# Nanobody against a bacterial DUF1905 domain: which mutations help, and why?

The target is a DUF1905 domain-containing protein from bacteria, possibly one domain of a longer chain. The binder is a nanobody of 119 residues, numbered here straight along the chain rather than by an antibody scheme.

Target: MSQIGVNFKPGDKVIWWKRIPGGDYVYPVAAVVIALTAKRIKIQGDDDGEIVIRFVPPESLQKRESI

Starting binder: QVQLVESGGGLVQPGGSLRLSCAASGSISRLLLIGWYRQAPGEQRESVASMTSLGRLMYADSVKGRFTISRDNAKNTVALQMNSLKPEDTAVYYCHAVKLEYDKTVNYWGQGTQVTVSS

Predicted starting complex, target first:
């Protein structure tokens, strides 16, 4: 049974807690789940006006409805 | 429509302490991050300390071990305890929050409070 993506599906609106280089800083990026892979979740986010595609660990994501 | 109001700034000697407080009001649901920035004359505004909605605390290297961000149990306030103050800590300190509005993040800023560390 796959555990990755148990709480996420394509189309989910999420916050990606992006790690910032130079320390243990995280900053919130609004994003949408695009796809699930075996260990990562593909997202599209709006990072300060820049549209980005990233494959991130599930633990870096928070569903927006839970906020 | 988030209002941030800082208090607690002032003049203090090197080695002294100050405690800043930030009261958040208005439409404060879905705040993702709240914290403190500072700006000295002629310098870029820099992050000092912040707290995420998930409880993670983050500090600039220059203040680590001297400054502590905390949440007041009265809720909707965040404080910055500043110990072992140095002249280079002199700046205007701003409360900052990031809120999720619809599908985007929005930044909110307070008016700032002056901290001056001088003999």
């Amino acid at each position: 049974m796959s555990q990755i993506g148990v709480n996420f599906k394509p189309g989910d609106k999420v916050i990606w807690w992006k790690r910032i280089p130079g320390g243990d800083y995280v900053y919130p990026v609004a994003a949408v789940v695009i796809a699930l892979t075996a260990k990562r979740i593909k997202i599209q986010g709006d990072d300060d006006g820049e549209i980005v595609i990233r494959f991130v660990p599930p633990e870096s994501l928070q569903k927006r409805e839970s906020i | 429509q988030v209002q941030l109001v800082e208090s607690g700034g002032g003049l203090v000697q090197p080695g002294g302490s100050l405690r800043l407080s930030c009261a958040a009001s208005g439409s404060i649901s879905r705040l993702l991050l709240i914290g403190w920035y500072r700006q000295a004359p002629g310098e870029q505004r820099e992050s000092v300390a912040s707290m995420t909605s998930l409880g993670r605390l983050m500090y600039a290297d220059s203040v680590k071990g001297r400054f502590t961000i905390s949440r007041d149990n009265a809720k909707n306030t965040v404080a910055l305890q500043m110990n072992s103050l140095k002249p280079e800590d002199t700046a205007v300190y701003y409360c900052h929050a990031v809120k999720l509005e619809y599908d985007k993040t929005v930044n909110y800023w307070g008016q700032g409070t002056q901290v001056t560390v001088s003999s």

The nanobody sits on a patch made mostly of strands, with target residues such as Lys13, Ile15, Trp17, Tyr27 and Pro28, edged by loops that include Gly22 to Tyr25 and Arg64 to Ile67. The patch is mixed: greasy and aromatic in the middle, with charges at the rim. All three CDRs of the starting binder touch it. Leu32 (CDR1) packs against Ile15, Trp17, Pro28 and Ile67. In CDR2, Leu54 lies on Trp17 and Gln62, while Arg56 hydrogen-bonds to the backbone of Asp24. In CDR3, Val98 covers Tyr27 and Pro28, and Asp103 forms salt bridges with Lys13 and Arg64.

Every structure here is computed, and every effect is a structure prediction model's judgment of the interface, not a lab measurement.

## T105Q

After T105Q, the binder is predicted to hold on to the target about as tightly as the starting design does. Position 105 is in CDR3, where Thr105 only grazes the target's Pro28 and Ala30. Gln105 does much more: it packs against Tyr27 and Val29, and its side chain hydrogen-bonds to the backbone of Ala30 and Asp46. Meanwhile, Arg30 loses Ile67 and Leu32 loses Trp17. Those losses may offset the gain from a longer, polar side chain. The starting design remains the one to build on.

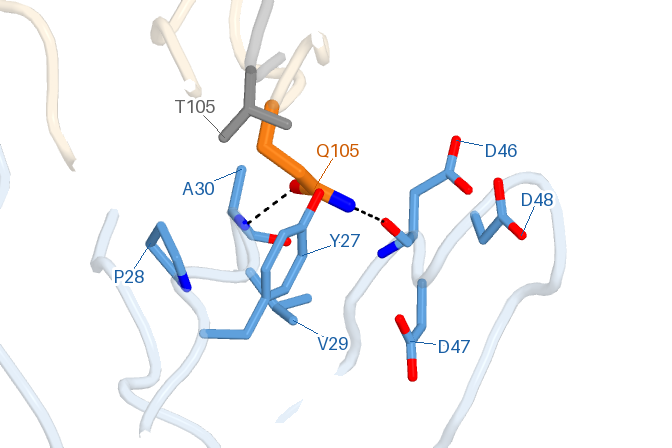
Close-up of T105Q, with the old side chain in gray, the new one in orange and target residues including Tyr27, Val29, Ala30 and Asp46 in blue. These views use one predicted model apiece and draw its polar contacts as dashes; a bond that most other predictions lack is treated as absent in the text.

## L32N + M58L + D103T

Binding with L32N + M58L + D103T is predicted to worsen by a large margin. In the starting design, Leu32 sits on the greasy center of the site, Met58 (CDR2) packs against the target's Tyr25 and Val26, and Asp103 pairs with Lys13 and Arg64. For the variant, the model cannot settle on a reliable placement, so there are no new contacts to read. A plausible reason is that polar Asn suits the greasy center poorly and Thr has no charge to offer the two basic residues, but the mutations come as a set and none can be blamed alone. The variant is dropped.

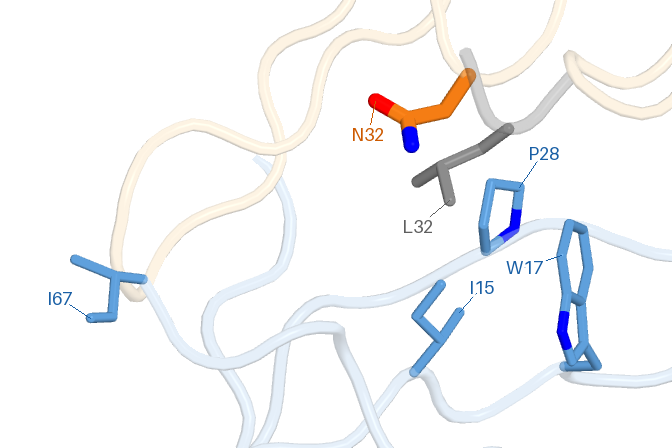
Close-up of L32N, with target residues Ile15, Trp17, Pro28 and Ile67.

## V98M

Binder with V98M: predicted to be a comparable hit to the best design so far, which is still the starting one. Val98, in CDR3, packs against the target's Tyr27 and Pro28. Met98 keeps Pro28 but lets go of Tyr27. Elsewhere, Leu32 loses Trp17 and Asn107 loses its hydrogen bond to Tyr27. With that many contacts gone, a drop would be no surprise, and the contacts don't explain why none is predicted. Both side chains are nonpolar, which may be part of it. Val98 stays.

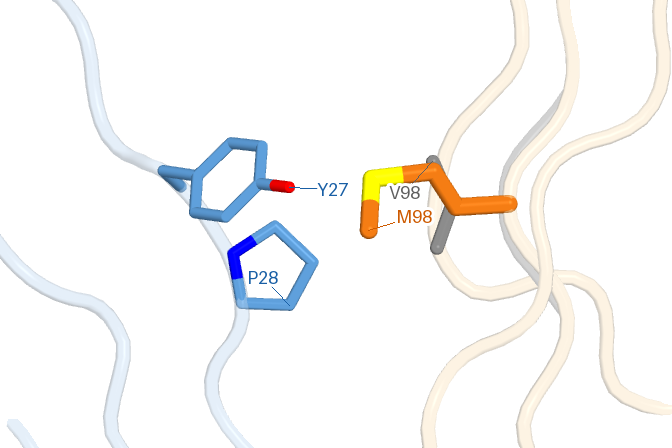
Close-up of V98M, with target residues Tyr27 and Pro28.

## L54Y

Change: L54Y. Predicted effect on the binder's hold on the target: tighter. Leu54, in CDR2, packs against the target's Trp17 and Gln62. Tyr54 keeps Trp17 and swaps Gln62 for Ile4, while Arg30 loses its contact with Ile67. The likely reason is that an aromatic ring offers a broad surface to Trp17 and Ile4. This variant becomes the best design so far, and the next mutations are made on top of Tyr54.

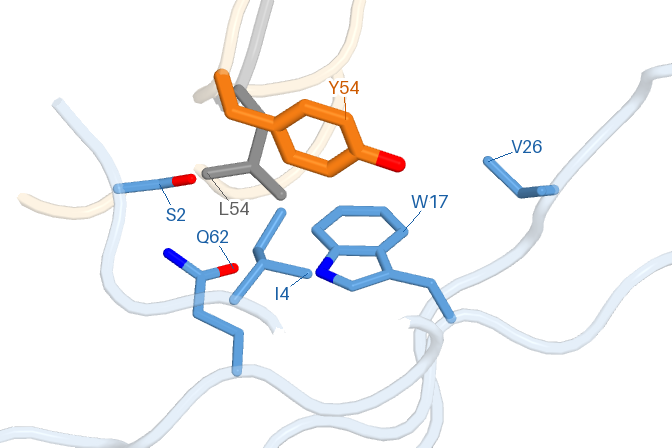
Close-up of L54Y, with target residues including Ile4, Trp17 and Gln62.

## S53N + M58V + T105Q

The affinity conferred by S53N + M58V + T105Q is predicted to equal that of the best design so far. In CDR2, Ser53 barely reaches Trp17 and Gln62, whereas Asn53 hydrogen-bonds to Gln62. Val58 trades Met58's contact with Val26 for one with Asp24 and keeps Tyr25. Gln105 again packs against Tyr27 and Val29 and hydrogen-bonds to the backbone of Ala30 and Asp46. Arg30, Leu33 and Ser47 also gain contacts, while Arg56 gives up Val26. The picture looks richer, yet the prediction doesn't move, and the contacts don't say why. None of the three mutations is carried forward.

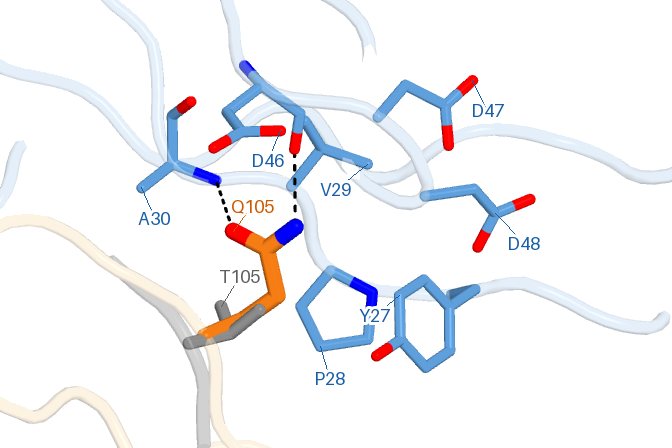
Close-up of T105Q, with target residues including Tyr27, Val29, Ala30 and Asp46.

## R30S + Y54I + K104R

After R30S + Y54I + K104R, the binder is predicted to hold on to the target more loosely than the best design so far does. Arg30 (CDR1) has no lasting contact to lose, and Ser30 merely brushes Ile67. At position 104 in CDR3, Lys and Arg are both positively charged and both only skim Ala30. The clearest change is at position 54, where Ile54 makes none of Tyr54's contacts with Ile4 and Trp17. Asp103 picks up packing on Lys13. Losing the aromatic ring is the likeliest reason for the drop, though this set doesn't isolate it. Tyr54 stays.

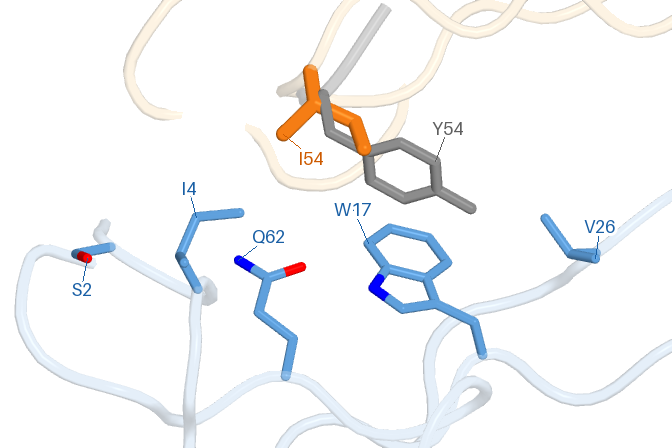
Close-up of Y54I, with target residues including Ile4, Trp17 and Gln62.

## Y59S

Binding with Y59S is predicted to hold. Tyr59 sits at the end of CDR2 and has no steady contact with the target in the best design so far. In the variant, the backbone of Ser59 hydrogen-bonds to Tyr25, as does the backbone of neighboring Ala60, and Arg30 packs on Ile67. Since position 59 works through its backbone here, the side chain may matter little. The best design so far keeps Tyr59.

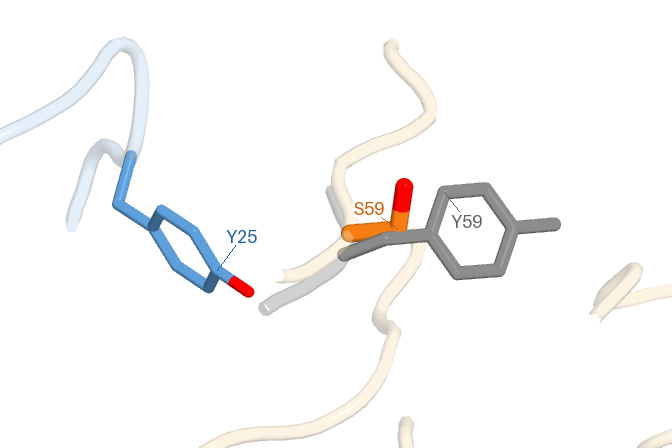
Close-up of Y59S, with target residue Tyr25.

## Y59S + T105Q

Binder with Y59S + T105Q: a comparable hit to the best design so far, by prediction. This time Ser59 makes no steady contact, just like Tyr59 before it. Gln105 makes its familiar set: packing on Tyr27 and Val29, plus side-chain hydrogen bonds to the backbone of Ala30 and Asp46. Ser47 now packs on Tyr25, Arg56 forms a salt bridge with Asp24, and Asn107 packs on Tyr27. The contacts don't explain why these additions bring no predicted gain. Neither mutation is kept.

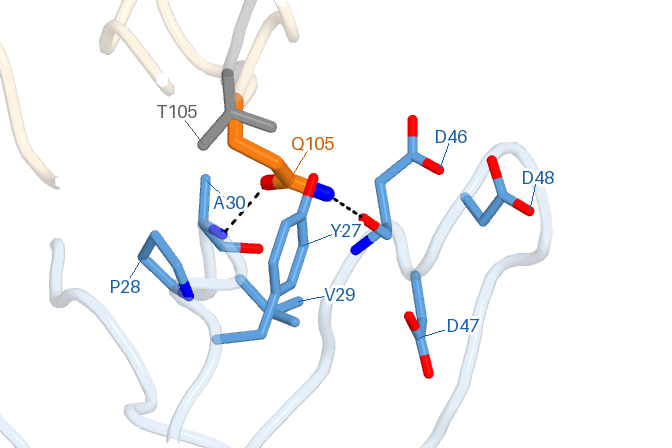
Close-up of T105Q, with target residues including Tyr27, Val29, Ala30 and Asp46.

## T105Q, a second time

Change: T105Q, now alone on the design with Tyr54. Predicted effect on the binder's hold on the target: neither tighter nor looser. Gln105 makes the same packing and hydrogen bonds as before, and the extra contacts of Ser47, Arg56 and Asn107 appear here too, so they don't depend on Y59S. Gln105 looks well matched to the exposed backbone at Ala30 and Asp46, but by itself it isn't predicted to add affinity. Thr105 remains for now.

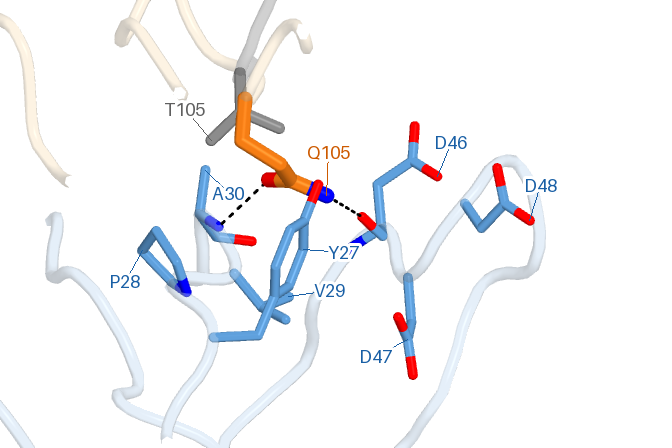
Close-up of T105Q on the design with Tyr54, with target residues including Tyr27, Val29, Ala30 and Asp46.

## L100F + D103E

The affinity conferred by L100F + D103E is predicted to trail that of the best design so far. Both positions are in CDR3. Leu100 packs against Ile15 and Arg64, and Phe100 keeps both while adding Ala30. Glu103 keeps the salt bridges with Lys13 and Arg64. Arg30 and Ser47 even gain contacts. Nothing in that list accounts for the drop; one guess is that the larger side chains fit less comfortably. The mutations aren't separated, so either could be at fault. Leu100 and Asp103 stay.

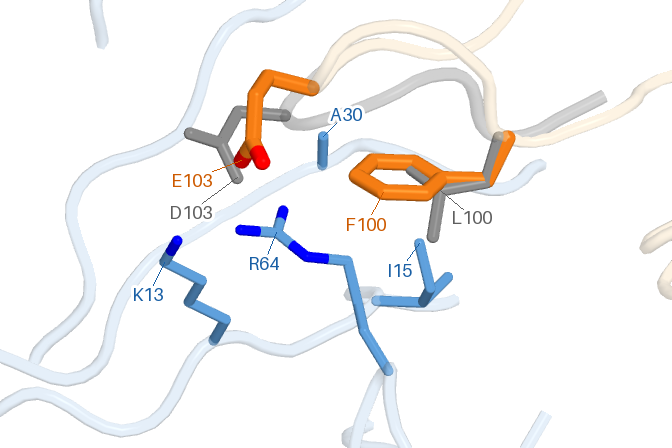
Close-up of L100F and D103E, with target residues Lys13, Ile15, Ala30 and Arg64.

## L32Y + S50F + M58H

After L32Y + S50F + M58H, the binder is predicted to hold on to the target far more loosely than the best design so far does. Before the change, Leu32 covers Ile15, Trp17 and Pro28, Ser50 (CDR2) lightly touches Tyr25, and Met58 packs on Tyr25 and Val26. The variant's placement is too uncertain to give any contacts. Three mutations that alter size or polarity at once may be more than this surface accommodates, but which one does the damage is unknown. All three are discarded.

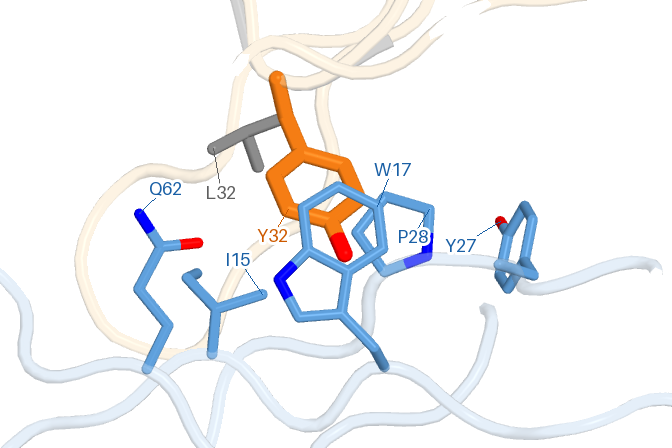
Close-up of L32Y, with the variant laid onto the earlier design's pose and target residues including Ile15, Trp17 and Pro28.

## L100H

Binding with L100H is predicted to worsen sharply. His100 touches the same target residues as Leu100, Ile15 and Arg64, so the contact list alone doesn't explain the fall. The likely reason is polarity: His is a poorer partner than Leu for greasy Ile15. This is a single mutation, so the predicted loss belongs to position 100. Leu100 is retained.

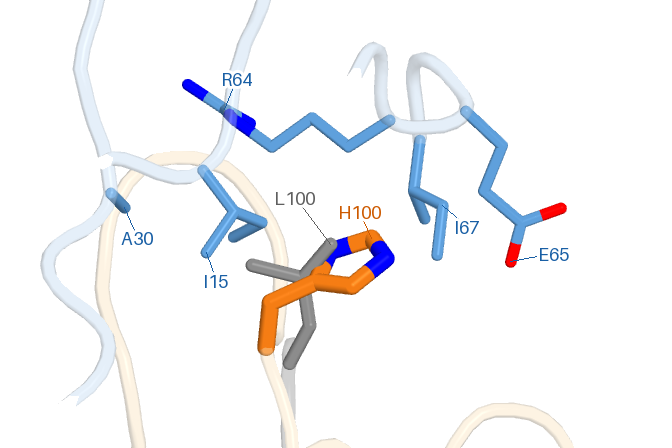
Close-up of L100H, with target residues including Ile15, Arg64 and Ile67.

## R56I

Binder with R56I: predicted to be a much weaker hit than the best design so far. Arg56, in CDR2, hydrogen-bonds through its side chain to the backbone of Asp24 and packs on Val26. Ile56 keeps no steady contact at all. Leu32 also loses Trp17 and Tyr54 loses Ile4, while Arg30 gains Ile67 and Thr105 gains Val29. Ile has no polar group with which to replace Arg's hydrogen bond, which probably accounts for much of the loss. Arg56 stays.

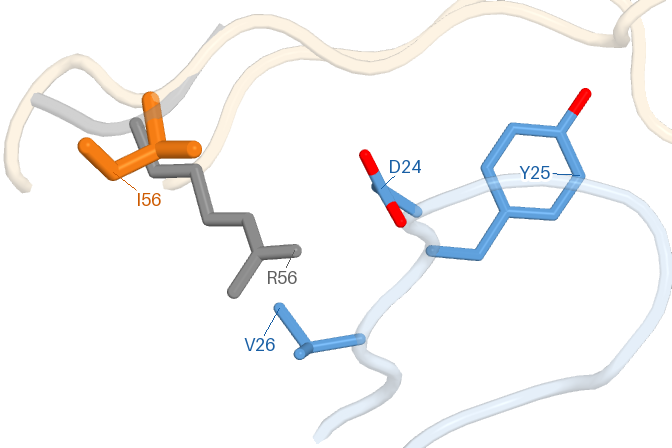
Close-up of R56I, with target residues Asp24, Tyr25 and Val26.

## T52Y + Y102T

Change: T52Y + Y102T. Predicted effect on the binder's hold on the target: far looser. Thr52, in CDR2, packs on Trp17. Tyr52 keeps that, adds Val26 and hydrogen-bonds to Val26's backbone. In CDR3, residue 102 only grazes Arg64, as Tyr or as Thr. Met58, Lys64 and Lys104 gain contacts as well. Against that, Leu32 loses Trp17, Tyr54 loses Ile4 and Arg56 loses its hydrogen bond to Asp24. A bulky Tyr at position 52 may disturb its neighbors, though the pair isn't split to test this. Neither mutation is kept.

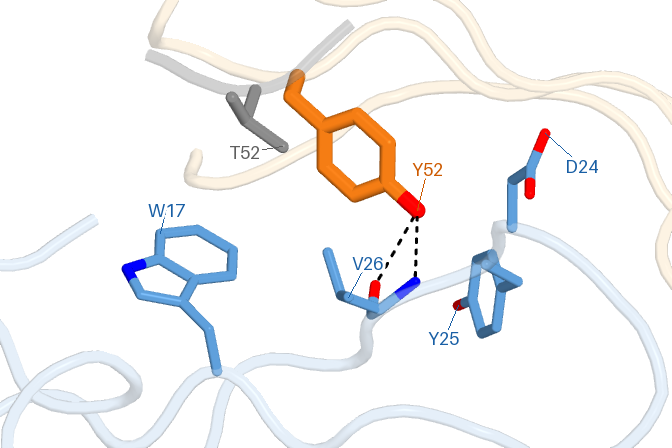
Close-up of T52Y, with target residues Trp17, Asp24, Tyr25 and Val26.

## S50G + M58V

The affinity conferred by S50G + M58V is predicted to exceed that of the best design so far. Gly50, like Ser50, only brushes Tyr25. Val58 keeps Tyr25 and exchanges Val26 for Asp24. Around them, Leu33, Tyr37 and Ser47 all now pack on Tyr25, while Arg56 loses Val26. Two smaller side chains may let the binder close in around Tyr25. The credit belongs to the pair, as neither is tested alone. Both are carried forward, joining Tyr54.

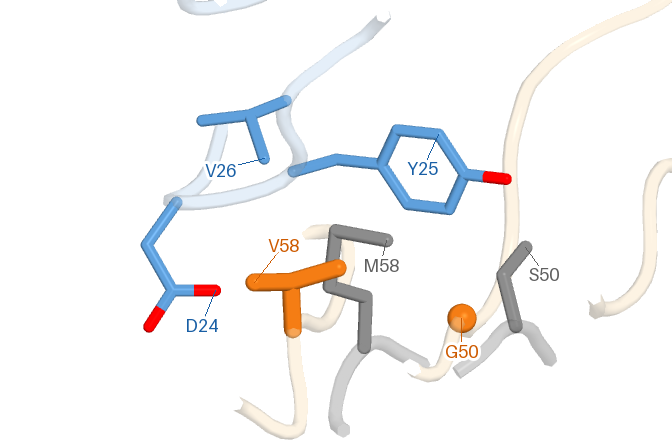
Close-up of M58V and S50G, with target residues Asp24, Tyr25 and Val26.

## S53N + Y59S + T105Q

After S53N + Y59S + T105Q, the binder is predicted to hold on to the target more tightly than the best design so far does. Asn53 hydrogen-bonds to Gln62, where Ser53 barely touches it. Residue 59 keeps its backbone hydrogen bonds to Asp24 whether it is Tyr or Ser. Gln105 packs on Tyr27 and Val29 and hydrogen-bonds to the backbone of Ala30 and Asp46, and Asn107 adds packing on Tyr27. New polar partners at positions 53 and 105 are the probable reason, but the gain belongs to the set: T105Q alone is neutral on earlier designs. All three mutations are carried forward.

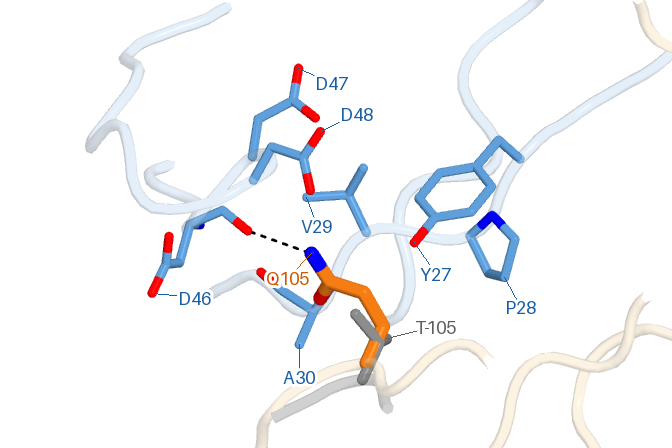
Close-up of T105Q, with target residues including Tyr27, Val29, Ala30 and Asp46.

## Y54L + S59Y

Binding with Y54L + S59Y is predicted to hold. Leu54 gives up Ile4 and Trp17 for Gln62, Leu32 loses Trp17, and Asn53 loses its hydrogen bond to Gln62. Tyr59 keeps the same backbone hydrogen bonds to Asp24 as Ser59. The lost contacts would suggest a weaker binder, and they don't explain why none is predicted. The result also tempers the case for Tyr54: its advantage over Leu may depend on the rest of the design. Tyr54 and Ser59 stay.

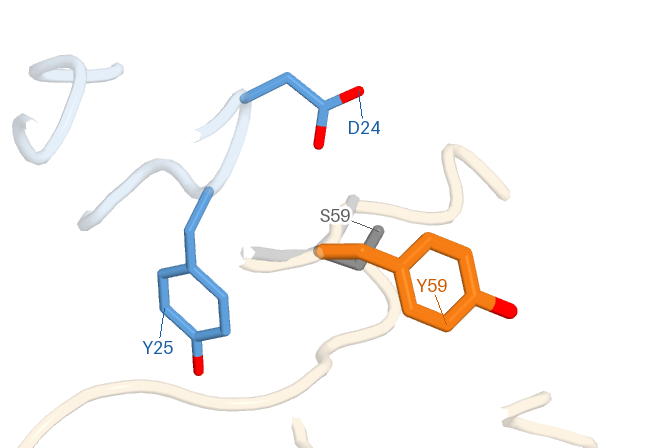
Close-up of S59Y, with target residues Asp24 and Tyr25.

## L33M

Binder with L33M: a comparable hit to the best design so far, again by prediction. Leu33, in CDR1, packs on Trp17, Tyr25 and Pro28. Met33 keeps all three and adds Val26. Both side chains are nonpolar and similar in size, which probably explains why the swap is tolerated. Leu33 stays.

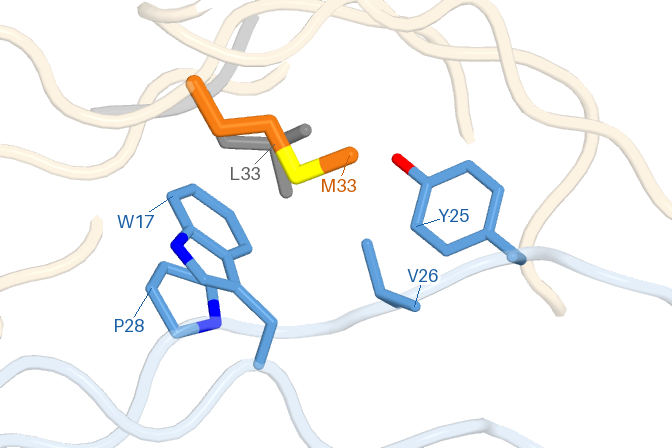
Close-up of L33M, with target residues Trp17, Tyr25, Val26 and Pro28.

## N107M

Change: N107M. Predicted effect on the binder's hold on the target: looser. Asn107, in CDR3, both packs on Tyr27 and hydrogen-bonds to it. Met107 can only pack. Asp61 also loses Gly23, and His96 loses Tyr27. The missing polar partner is a reasonable explanation, but not a complete one, since V98M costs the starting design the same hydrogen bond without a predicted penalty. Asn107 stays.

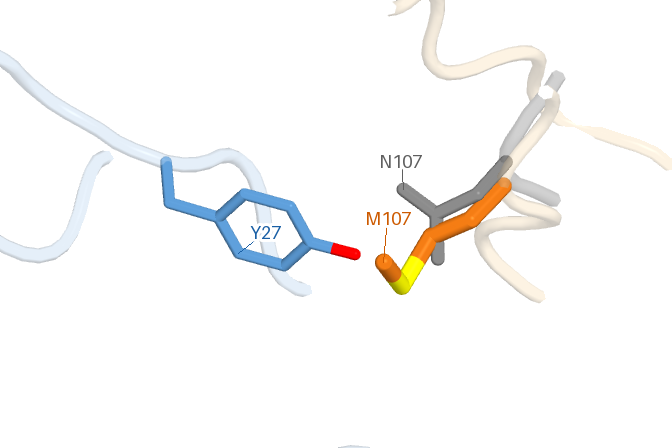
Close-up of N107M, with target residue Tyr27.

## The final design

The best design overall is the one with L54Y, S50G, M58V, S53N, Y59S and T105Q. It is predicted to bind far better than the starting design, with a confidently modelled interface.

Final binder: QVQLVESGGGLVQPGGSLRLSCAASGSISRLLLIGWYRQAPGEQRESVAGMTNYGRLVSADSVKGRFTISRDNAKNTVALQMNSLKPEDTAVYYCHAVKLEYDKQVNYWGQGTQVTVSS

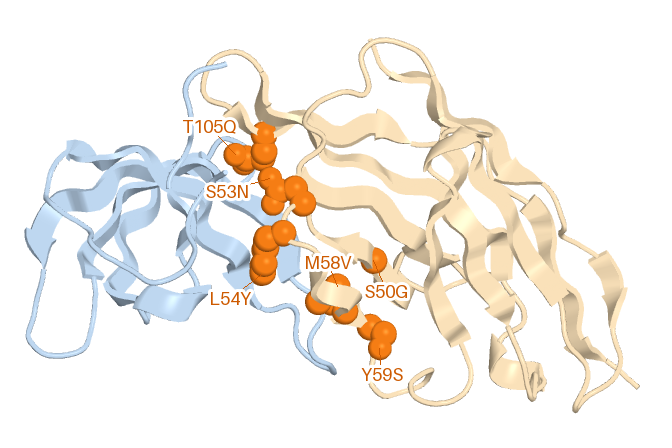
The whole final complex, with the target in pale blue, the binder in pale orange and the side chains that differ from the start as orange spheres.

## What this target wants from a binder

The predictions favor a greasy center ringed by well-placed polar groups. For the center, around Ile15, Trp17 and Pro28, they favor nonpolar side chains at binder positions 32, 33 and 100. Leu100 is the firmest case, since His there is sharply worse on its own. Leu33 can become Met at no predicted cost. Leu32 is less certain, because its replacements are only tried alongside other mutations. At position 98, Val and Met are predicted to do equally well.

At position 54, Tyr beats Leu on the starting design by resting on Trp17 and Ile4, yet Leu does as well later when paired with S59Y. An aromatic is a good first choice there, not a strict requirement.

Around Tyr25, small residues at 50 and 58 are favored as a pair. At the neighboring loop, Arg56 looks important: replacing it with Ile removes its hydrogen bond to Asp24's backbone and brings a large predicted loss. Position 59 tolerates Tyr or Ser, which fits a role played through its backbone.

On the CDR3 side, Asn107 is favored over Met against Tyr27. Gln105 reaches the backbone of Ala30 and Asp46 but is neutral alone, and helps only in company with S53N and Y59S. An acidic residue at 103 suits Lys13 and Arg64, although charge alone isn't enough: Glu103 keeps both salt bridges in a variant that is still predicted to be weaker, with L100F alongside.

What to avoid, by these predictions, is a polar side chain at position 100 and the loss of Arg56. Bulk at position 52 is also suspect, though T52Y is only seen together with Y102T. Finally, a longer contact list is no guarantee: several variants here gain contacts without any predicted gain in affinity.